# Mutational analysis of a minibinder against an Mrr domain protein

Target sequence: MVPTERALDLVMQVLSRRTFDYSDEKRCQVEIAEHFESLSLNVEREHNFGTGIGVCDFFFPQSGIVVETKAYKSWSKKQVYRQCERYCKQPSVTGLILATGKAQGLPAFIHGKPVRVYQLGRSALQ

Starting binder sequence: NKEEIKEAIEVVLVKVAFVQQGLRRKYDQLAQVREQLREQGQDQNQDQDQIEAEIEELLKEEARYASEFDELMDQLRRLQ

This is the structural model for those sequences.
């Protein structure tokens, strides 16, 4: 069976096939959703993990992979990390990708779940 | 169109990886349910049956994607 890290890397490759406008987080989410939809990937938008946990931008229910976007909003790195940590604690989550327009580091694993950072492209500057 | 086929292959590989993650999770759930039933002195219940049905559907899905992968690889080979 394919390890979760490989599944994350394959989703990273899918994200790399186009650029996304991340000057507006809502537009960025729409463009990523359109991309996943055009490829017939089964994804749930705005997946609610429940009170005290949060709503992630994208959840692949079959694999348990989360994709969370952080565009040019003034989010602190600590706030972003804590949000990712809350999602990675969930039993239904197997791995996480942070798609960000800012420089942000994450550890390779959070609560034993593999994590990747996807740097949103420069097309958002156009 | 070589690049479109390569993109389709990348997508099929994602779909296979997702099915395999789903299967891993279902096999783990099945093992946990079976252990709970054994500790409780029970043989079978609807939860075990439901998980087994979901595994069967995932195996069918995996076979379909494997077939699609093979077809796409044949298409790519014919362009080379």
């Amino acid at each position: 069976m394919v390890p979760t890290e490989r599944a994350l890397d394959l989703v990273m490759q899918v994200l790399s096939r186009r650029t996304f406008d991340y000057s507006d987080e809502k537009r960025c989410q729409v463009e990523i959703a359109e991309h996943f939809e055009s490829l017939s990937l089964n994804v749930e938008r705005e997946h609610n993990f429940g009170t005290g946990i949060g709503v992630c931008d994208f959840f692949f229910p079959q694999s348990g992979i989360v994709v969370e976007t952080k565009a040019y909003k003034s989010w602190s790195k600590k706030q972003v990390y804590r949000q990712c940590e809350r999602y990675c604690k969930q039993p239904s989550v197997t791995g996480l990708i942070l798609a960000t327009g800012k420089a942000q580091g994450l550890p390779a694993f959070i609560h034993g779940k593999p994590v990747r950072v996807y740097q949103l492209g420069r097309s958002a500057l156009q | 169109n070589k690049e479109e086929i390569k993109e389709a292959i990348e997508v099929v590989l994602v779909k296979v990886a997702f099915v395999q993650q789903g299967l891993r999770r279902k096999y783990d759930q099945l093992a946990q349910v079976r252990e709970q039933l054994r500790e409780q002195g029970q043989d079978q219940n609807q939860d075990q049956d439901q998980i087994e049905a979901e595994i069967e559907e995932l195996l069918k899905e995996e076979a379909r994607y494997a077939s699609e992968f093979d077809e796409l690889m044949d298409q790519l080979r014919r362009l080379q």

The target was a restriction endonuclease type IV Mrr domain-containing protein from Gammaproteobacteria, possibly a single domain of it. All structures and binding effects described here are model predictions, and experiments might show otherwise.

The site comprised the target's N-terminal residues M1 and V2, the helix running from T4 to R17, nearby L39 and L41, the stretch from F60 to I65, and S92 and T94. The 80-residue binder lay across this largely hydrophobic surface with its first helix, while L58 and E61 of its second helix reached target Q62.

## 1. Q21V

Q21V was predicted to strengthen binding. In the binder's first helix, Q21 had hydrogen-bonded to target T4 and the backbone of V2, and rested against T4 and S63. Valine gave up the hydrogen bonds but kept the packing and extended it to target P3 and T94. A compact nonpolar group probably filled this recess at a lower desolvation cost than an amide. The mutation was carried forward.

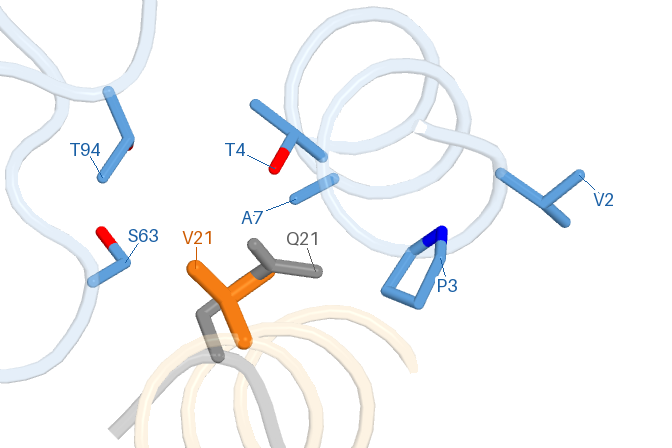
Q21V near target V2, P3, T4, S63 and T94, with the old side chain in gray, the new one in orange and target residues in blue. The close-ups each come from a single predicted structure, whose polar contacts are dashed; the text counts only contacts that most of the models share.

## 2. E10L, F18L and K26R

Together, E10L, F18L and K26R were expected to enhance affinity. Binder position 10 exchanged a salt bridge with target R17 for nonpolar contact with target Q13, V14 and R17. Binder L18 still met target F60 and S63, although it lost the phenylalanine's reach to A7, V11 and I65. Binder R26 hydrogen-bonded to the backbone of target Q62, where lysine had made no lasting contact.

Wider hydrophobic coverage of the target helix was a plausible benefit, but the individual contributions could not be separated. All three mutations were carried forward.

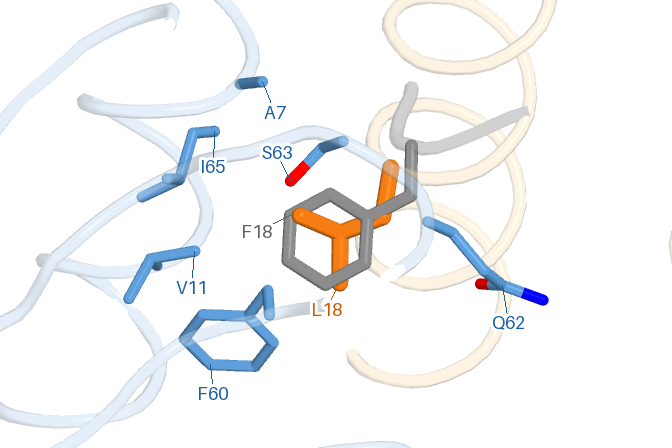
F18L beside target A7, V11, F60, S63 and I65.

## 3. E7Q, L13K and Q42G

Combining E7Q, L13K and Q42G left predicted binding essentially unchanged. Binder position 7 lost its salt bridge to target R17 and only grazed target L39. Binder K13 retained contact with target L10, presumably through its aliphatic stem, but brought a positive charge near target R6. Position 42 lay in a binder loop away from the interface. The contacts did not explain why these apparent drawbacks were tolerated, and the variant was not adopted.

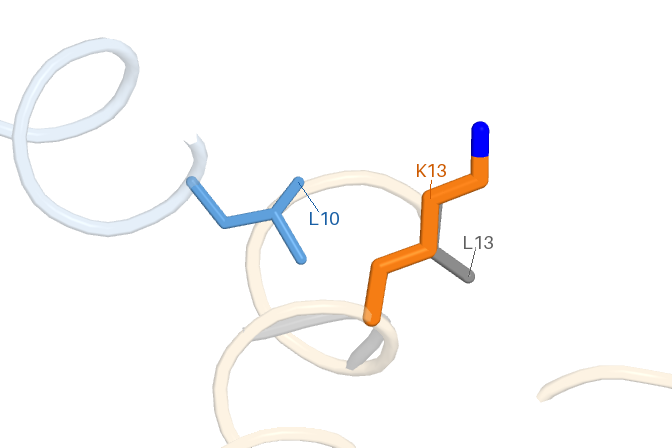
L13K next to target L10.

## 4. E7Q

Alone, E7Q was computed to be unfavorable relative to the best design so far. The binder's salt bridge with target R17 became a hydrogen bond from a neutral amide, probably a weaker attraction. Since the same mutation had been tolerated in variant 3, its cost seemed to depend on the accompanying sequence. E7 was retained.

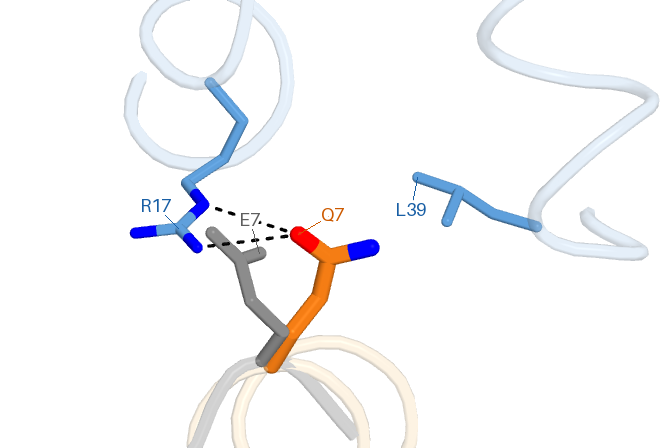
E7Q with target R17 and L39.

## 5. E7Q, G22A and R25L

The variant carrying E7Q, G22A and R25L was expected to be a much weaker binder. Binder Q7 lay against target L39 instead of pairing with R17. The methyl group of binder A22 met target Q62, which glycine had only brushed, and binder L58 lost contact with that residue. Binder position 25 shifted from target S92 to T94. The lost charge pair and crowding near Q62 may both have contributed, and none of the mutations was kept.

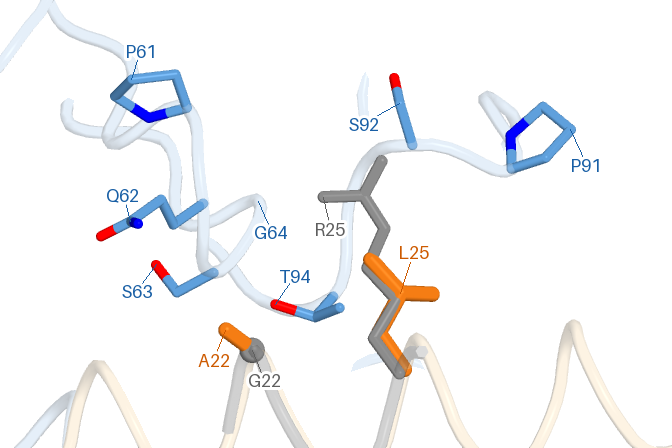
R25L and G22A near target P61, Q62, S63, S92 and T94.

## 6. K6E

By the model, K6E made the design less likely to bind. Neither residue at this position in the binder's first helix made persistent contact with the target. Elsewhere, binder V21 lost target T4 and T94, and binder R26 lost its hydrogen bond, while other contacts formed. The charge reversal may have shifted the helix slightly, but no direct interaction accounted for the result. K6 was retained.

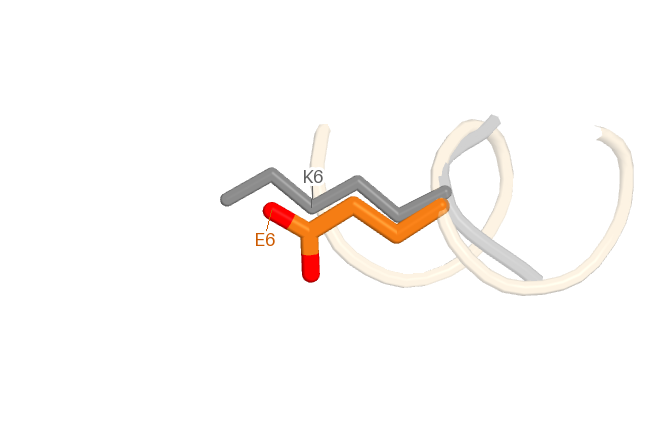
K6E on the binder, with no target residue close enough to be drawn.

## 7. G22A

G22A by itself was predicted to weaken binding. As in variant 5, the added methyl group pressed against target Q62, and the contact between binder L58 and Q62 disappeared. New hydrogen bonds from binder R25 to the backbone of target P61 and Q62 did not compensate. Although alanine usually suits a helix better, glycine probably allowed this target loop to approach more closely, and it stayed.

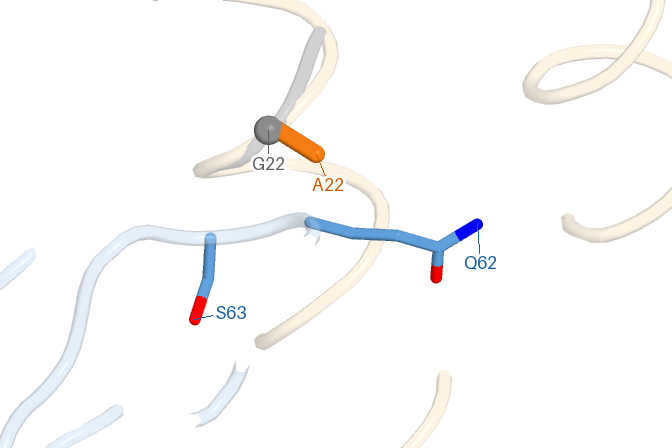
G22A facing target Q62 and S63.

## 8. Q44G

Q44G was expected to reduce affinity. The position lay in a binder loop and did not engage the target before or after mutation, so the contacts offered no explanation. Added backbone flexibility was one possible cause. The glutamine was kept.

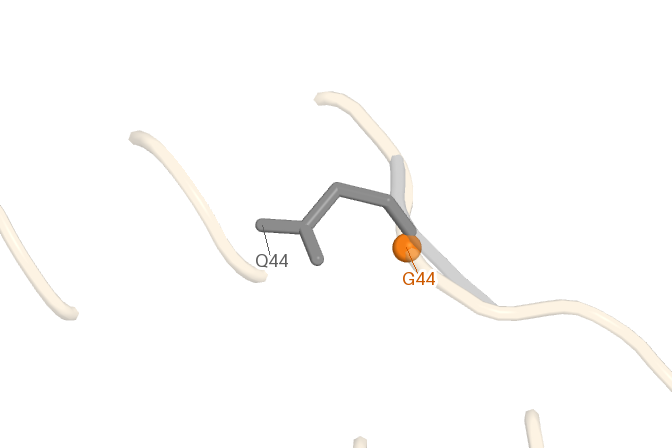
Q44G in the binder loop, with no target residue within drawing distance.

## 9. V14A

V14A had no appreciable effect on predicted binding. Binder V14 had touched target L10 and V14, whereas alanine reached only L10. Meanwhile, binder L18 gained contact with target V11, and binder K15 hydrogen-bonded to the backbone of target L39. These adjustments may have offset the smaller side chain. The best design so far remained in place.

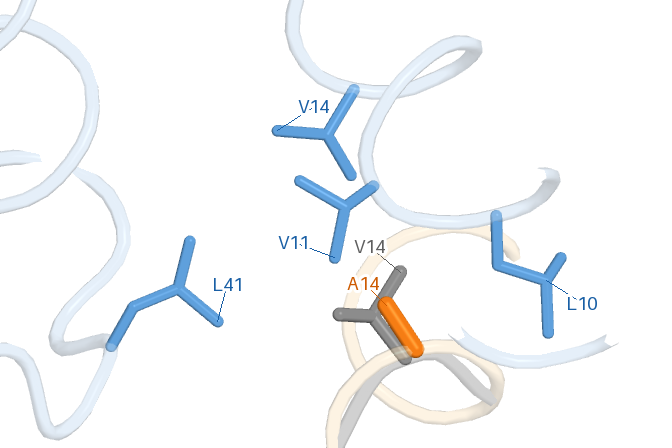
V14A opposite target L10, V11, V14 and L41.

## 10. R26Y

R26Y was computed to be roughly neutral. Tyrosine lost the arginine's hydrogen bond to the backbone of target Q62 and found no other partner. Neighboring binder R25, however, formed hydrogen bonds to the backbone of target P61, Q62 and S92. One arginine could apparently stand in for the other along this exposed backbone. The mutation was not adopted.

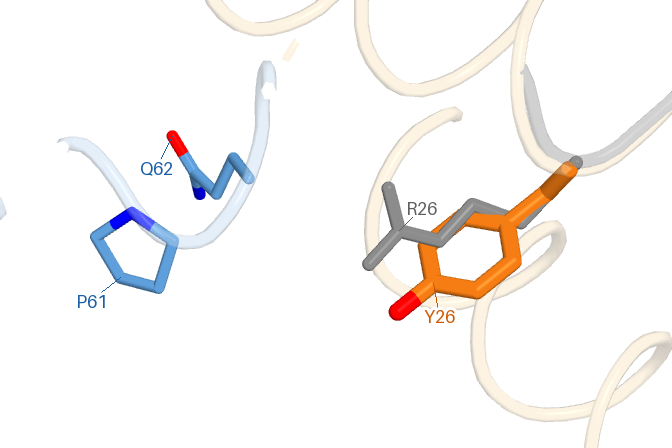
R26Y near target P61 and Q62.

## 11. L13F, R24G and R25Q

With L13F, R24G and R25Q, the design was less likely to bind, by the model. Binder F13 preserved contact with target L10, and binder Q25 left target S92 for T94 and the backbone of P91. Binder R24 had lain along target M1 and hydrogen-bonded to T4 and the backbone of V2, whereas glycine scarcely reached M1. Binder L10 also lost target Q13 and V14.

Loss of the hold on the target's N-terminus was a plausible cause, although R24G was not tested alone. The variant was discarded.

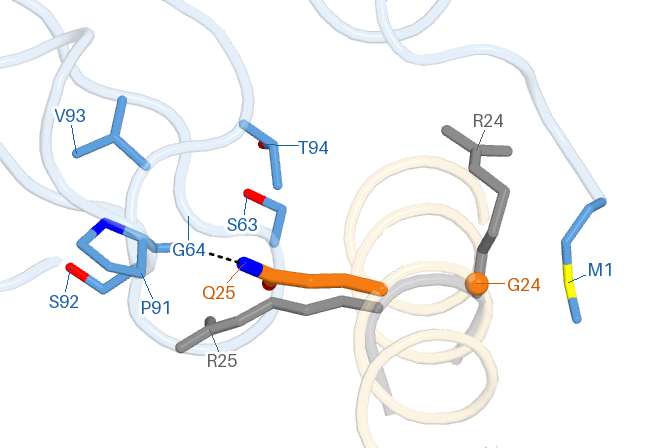
R25Q and R24G near target M1, S63, P91, S92 and T94.

## 12. E7A, L18Q and R26L

E7A, L18Q and R26L together were predicted to weaken binding greatly. The model could not place this binder reliably, so its new contacts were unknown. The mutations removed the charge paired with target R17, put an amide where leucine had met target F60, and eliminated a hydrogen-bond donor to target Q62. Polarity at binder position 18 may have been costly, but its effect was not isolated. None was carried forward.

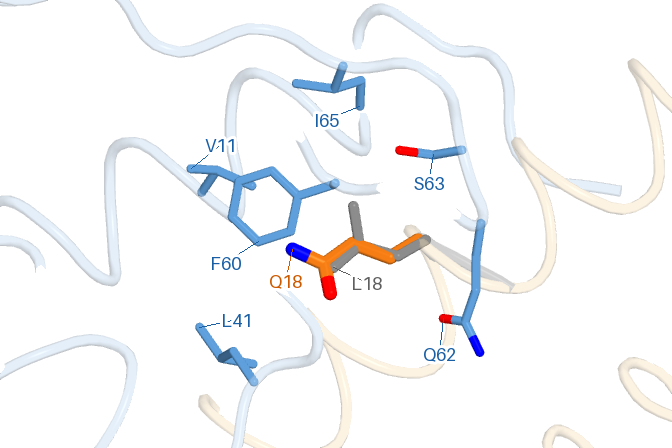
L18Q near target V11, L41, F60 and I65, with the variant superimposed on the earlier design's pose.

## 13. E7R, A17D and R26Y

The combination of E7R, A17D and R26Y was computed to be strongly unfavorable, and it yielded no dependable binding geometry. In the earlier arrangement, binder R7 would have faced the like charge of target R17, and binder D17 would have put a carboxylate where alanine had fitted against target A7. Because R26Y alone had been neutral, these two mutations were the likelier causes. The variant was set aside.

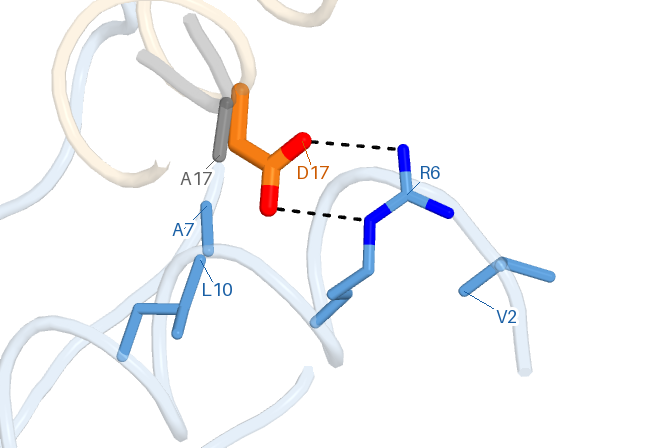
A17D near target V2, R6, A7 and L10.

## 14. L23M, R24Q and R26A

Introducing L23M, R24Q and R26A was expected to give a weaker binder. None of the new side chains maintained contact with the target. Binder L23 had only skimmed target M1, but the two arginines had supplied hydrogen bonds to target V2, T4 and Q62. Binder L58 and E61 also lost Q62, although binder R25 and Y65 gained it. As in variant 11, the result was consistent with a role for binder R24 without establishing one. The mutations were not kept.

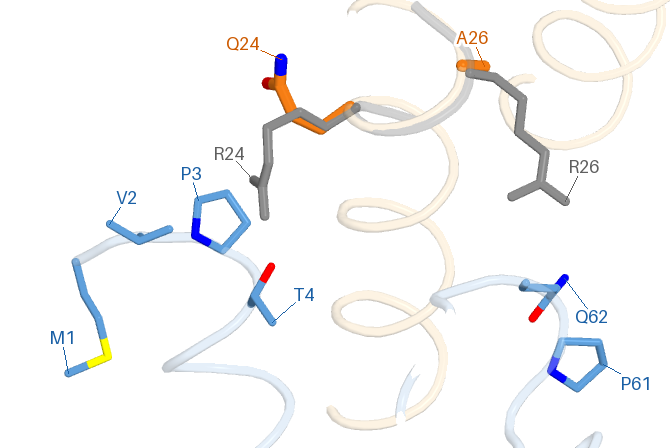
R24Q and R26A near target M1, V2, T4, P61 and Q62.

## 15. L18Y, V21A and R24K

L18Y, V21A and R24K in combination were expected to reduce affinity sharply. No trustworthy complex emerged, so only the earlier contacts could guide interpretation. Tyrosine would have added bulk and a hydroxyl beside target F60, alanine would have left space near target T4, S63 and T94, and lysine lacked the guanidinium that had bridged target V2 and T4. Any of these might have mattered, and all were dropped.

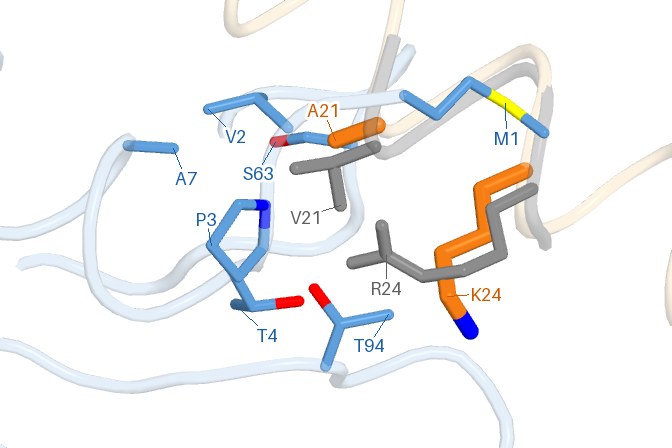
V21A and R24K near target M1, V2, T4, S63 and T94, with the variant overlaid on the earlier design's pose.

## 16. V21Q

Reverting position 21 with V21Q was predicted to weaken binding. The binder's glutamine regained a hydrogen bond to target T4 and still touched T4 and S63, but it lost T94. This mirrored variant 1 in a different background, supporting the inference that nonpolar fit mattered more here than hydrogen bonding. Valine was retained.

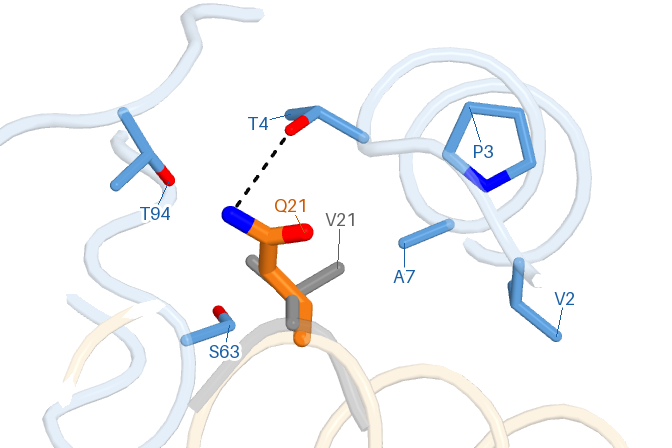
V21Q among target V2, P3, T4, S63 and T94.

## 17. L23Y

Predicted affinity was about the same after L23Y. Binder L23 had made only marginal contact with target M1, and tyrosine made no sustained contact. The position appeared peripheral enough to accept a larger side chain without benefit, and leucine stayed.

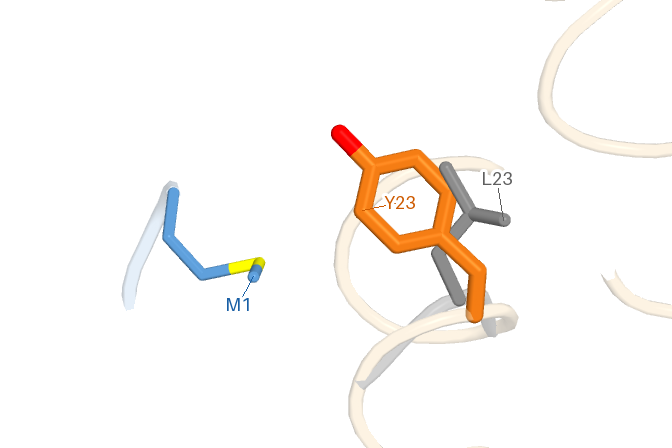
L23Y near target M1.

## 18. G22T

G22T made the design far less likely to bind, by the model. Threonine lay against target Q62 and hydrogen-bonded to the backbone of Q62 and S63, but binder R26 and L58 both lost their contacts with Q62. The penalty exceeded that of alanine, suggesting that bulk here disturbed the fit despite the new hydrogen bonds. Threonine's low helix propensity may have added to the cost. Glycine was kept.

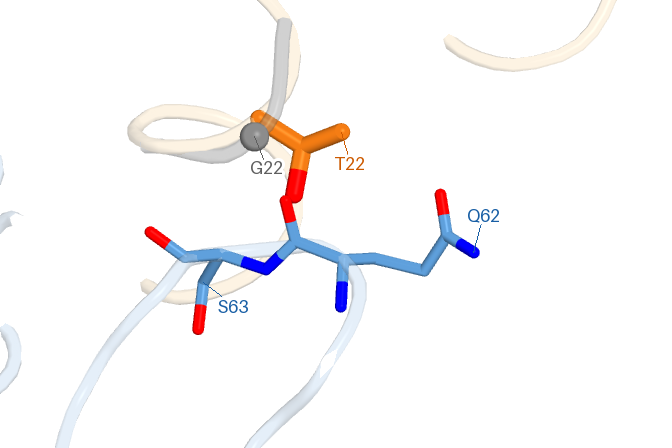
G22T facing target Q62 and S63.

## The final design and the preferences of the site

The best design overall was variant 2, which carried E10L, F18L, Q21V and K26R. It was expected to be a much stronger binder than the starting design, and its interface was modelled with confidence.

Final binder sequence: NKEEIKEAILVVLVKVALVQVGLRRRYDQLAQVREQLREQGQDQNQDQDQIEAEIEELLKEEARYASEFDELMDQLRRLQ

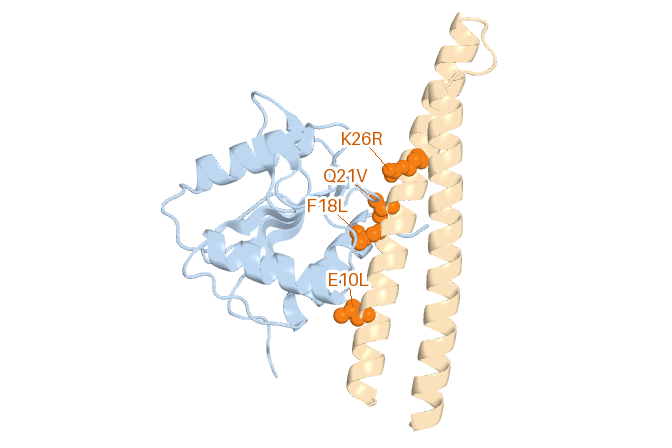
The final complex, with the target in pale blue, the binder in pale orange and the side chains that differ from the start as orange spheres.

The predictions favored a binder whose first helix presented a nonpolar face to the target. Single mutations gave the clearest support to valine at binder position 21, against target T4, S63 and T94, and to glycine at 22, beside target Q62. Evidence from combined mutations favored leucine at binder position 10 along the target helix, alanine at 17 against target A7, and leucine at 18 against target F60.

Around this core, the predictions favored glutamate at binder position 7 opposite target R17 and, less certainly, arginine at 24 for the target's N-terminus. Binder positions 14, 23 and 26 each tolerated a substitution, whereas K6 and Q44 were better left unchanged despite lying outside the interface.

The model disfavored added bulk at binder position 22 and glutamine at 21, even when they supplied hydrogen bonds. Positive charge at 7, negative charge at 17 and polar groups at 18 also appeared best avoided, although each was tested only alongside other mutations.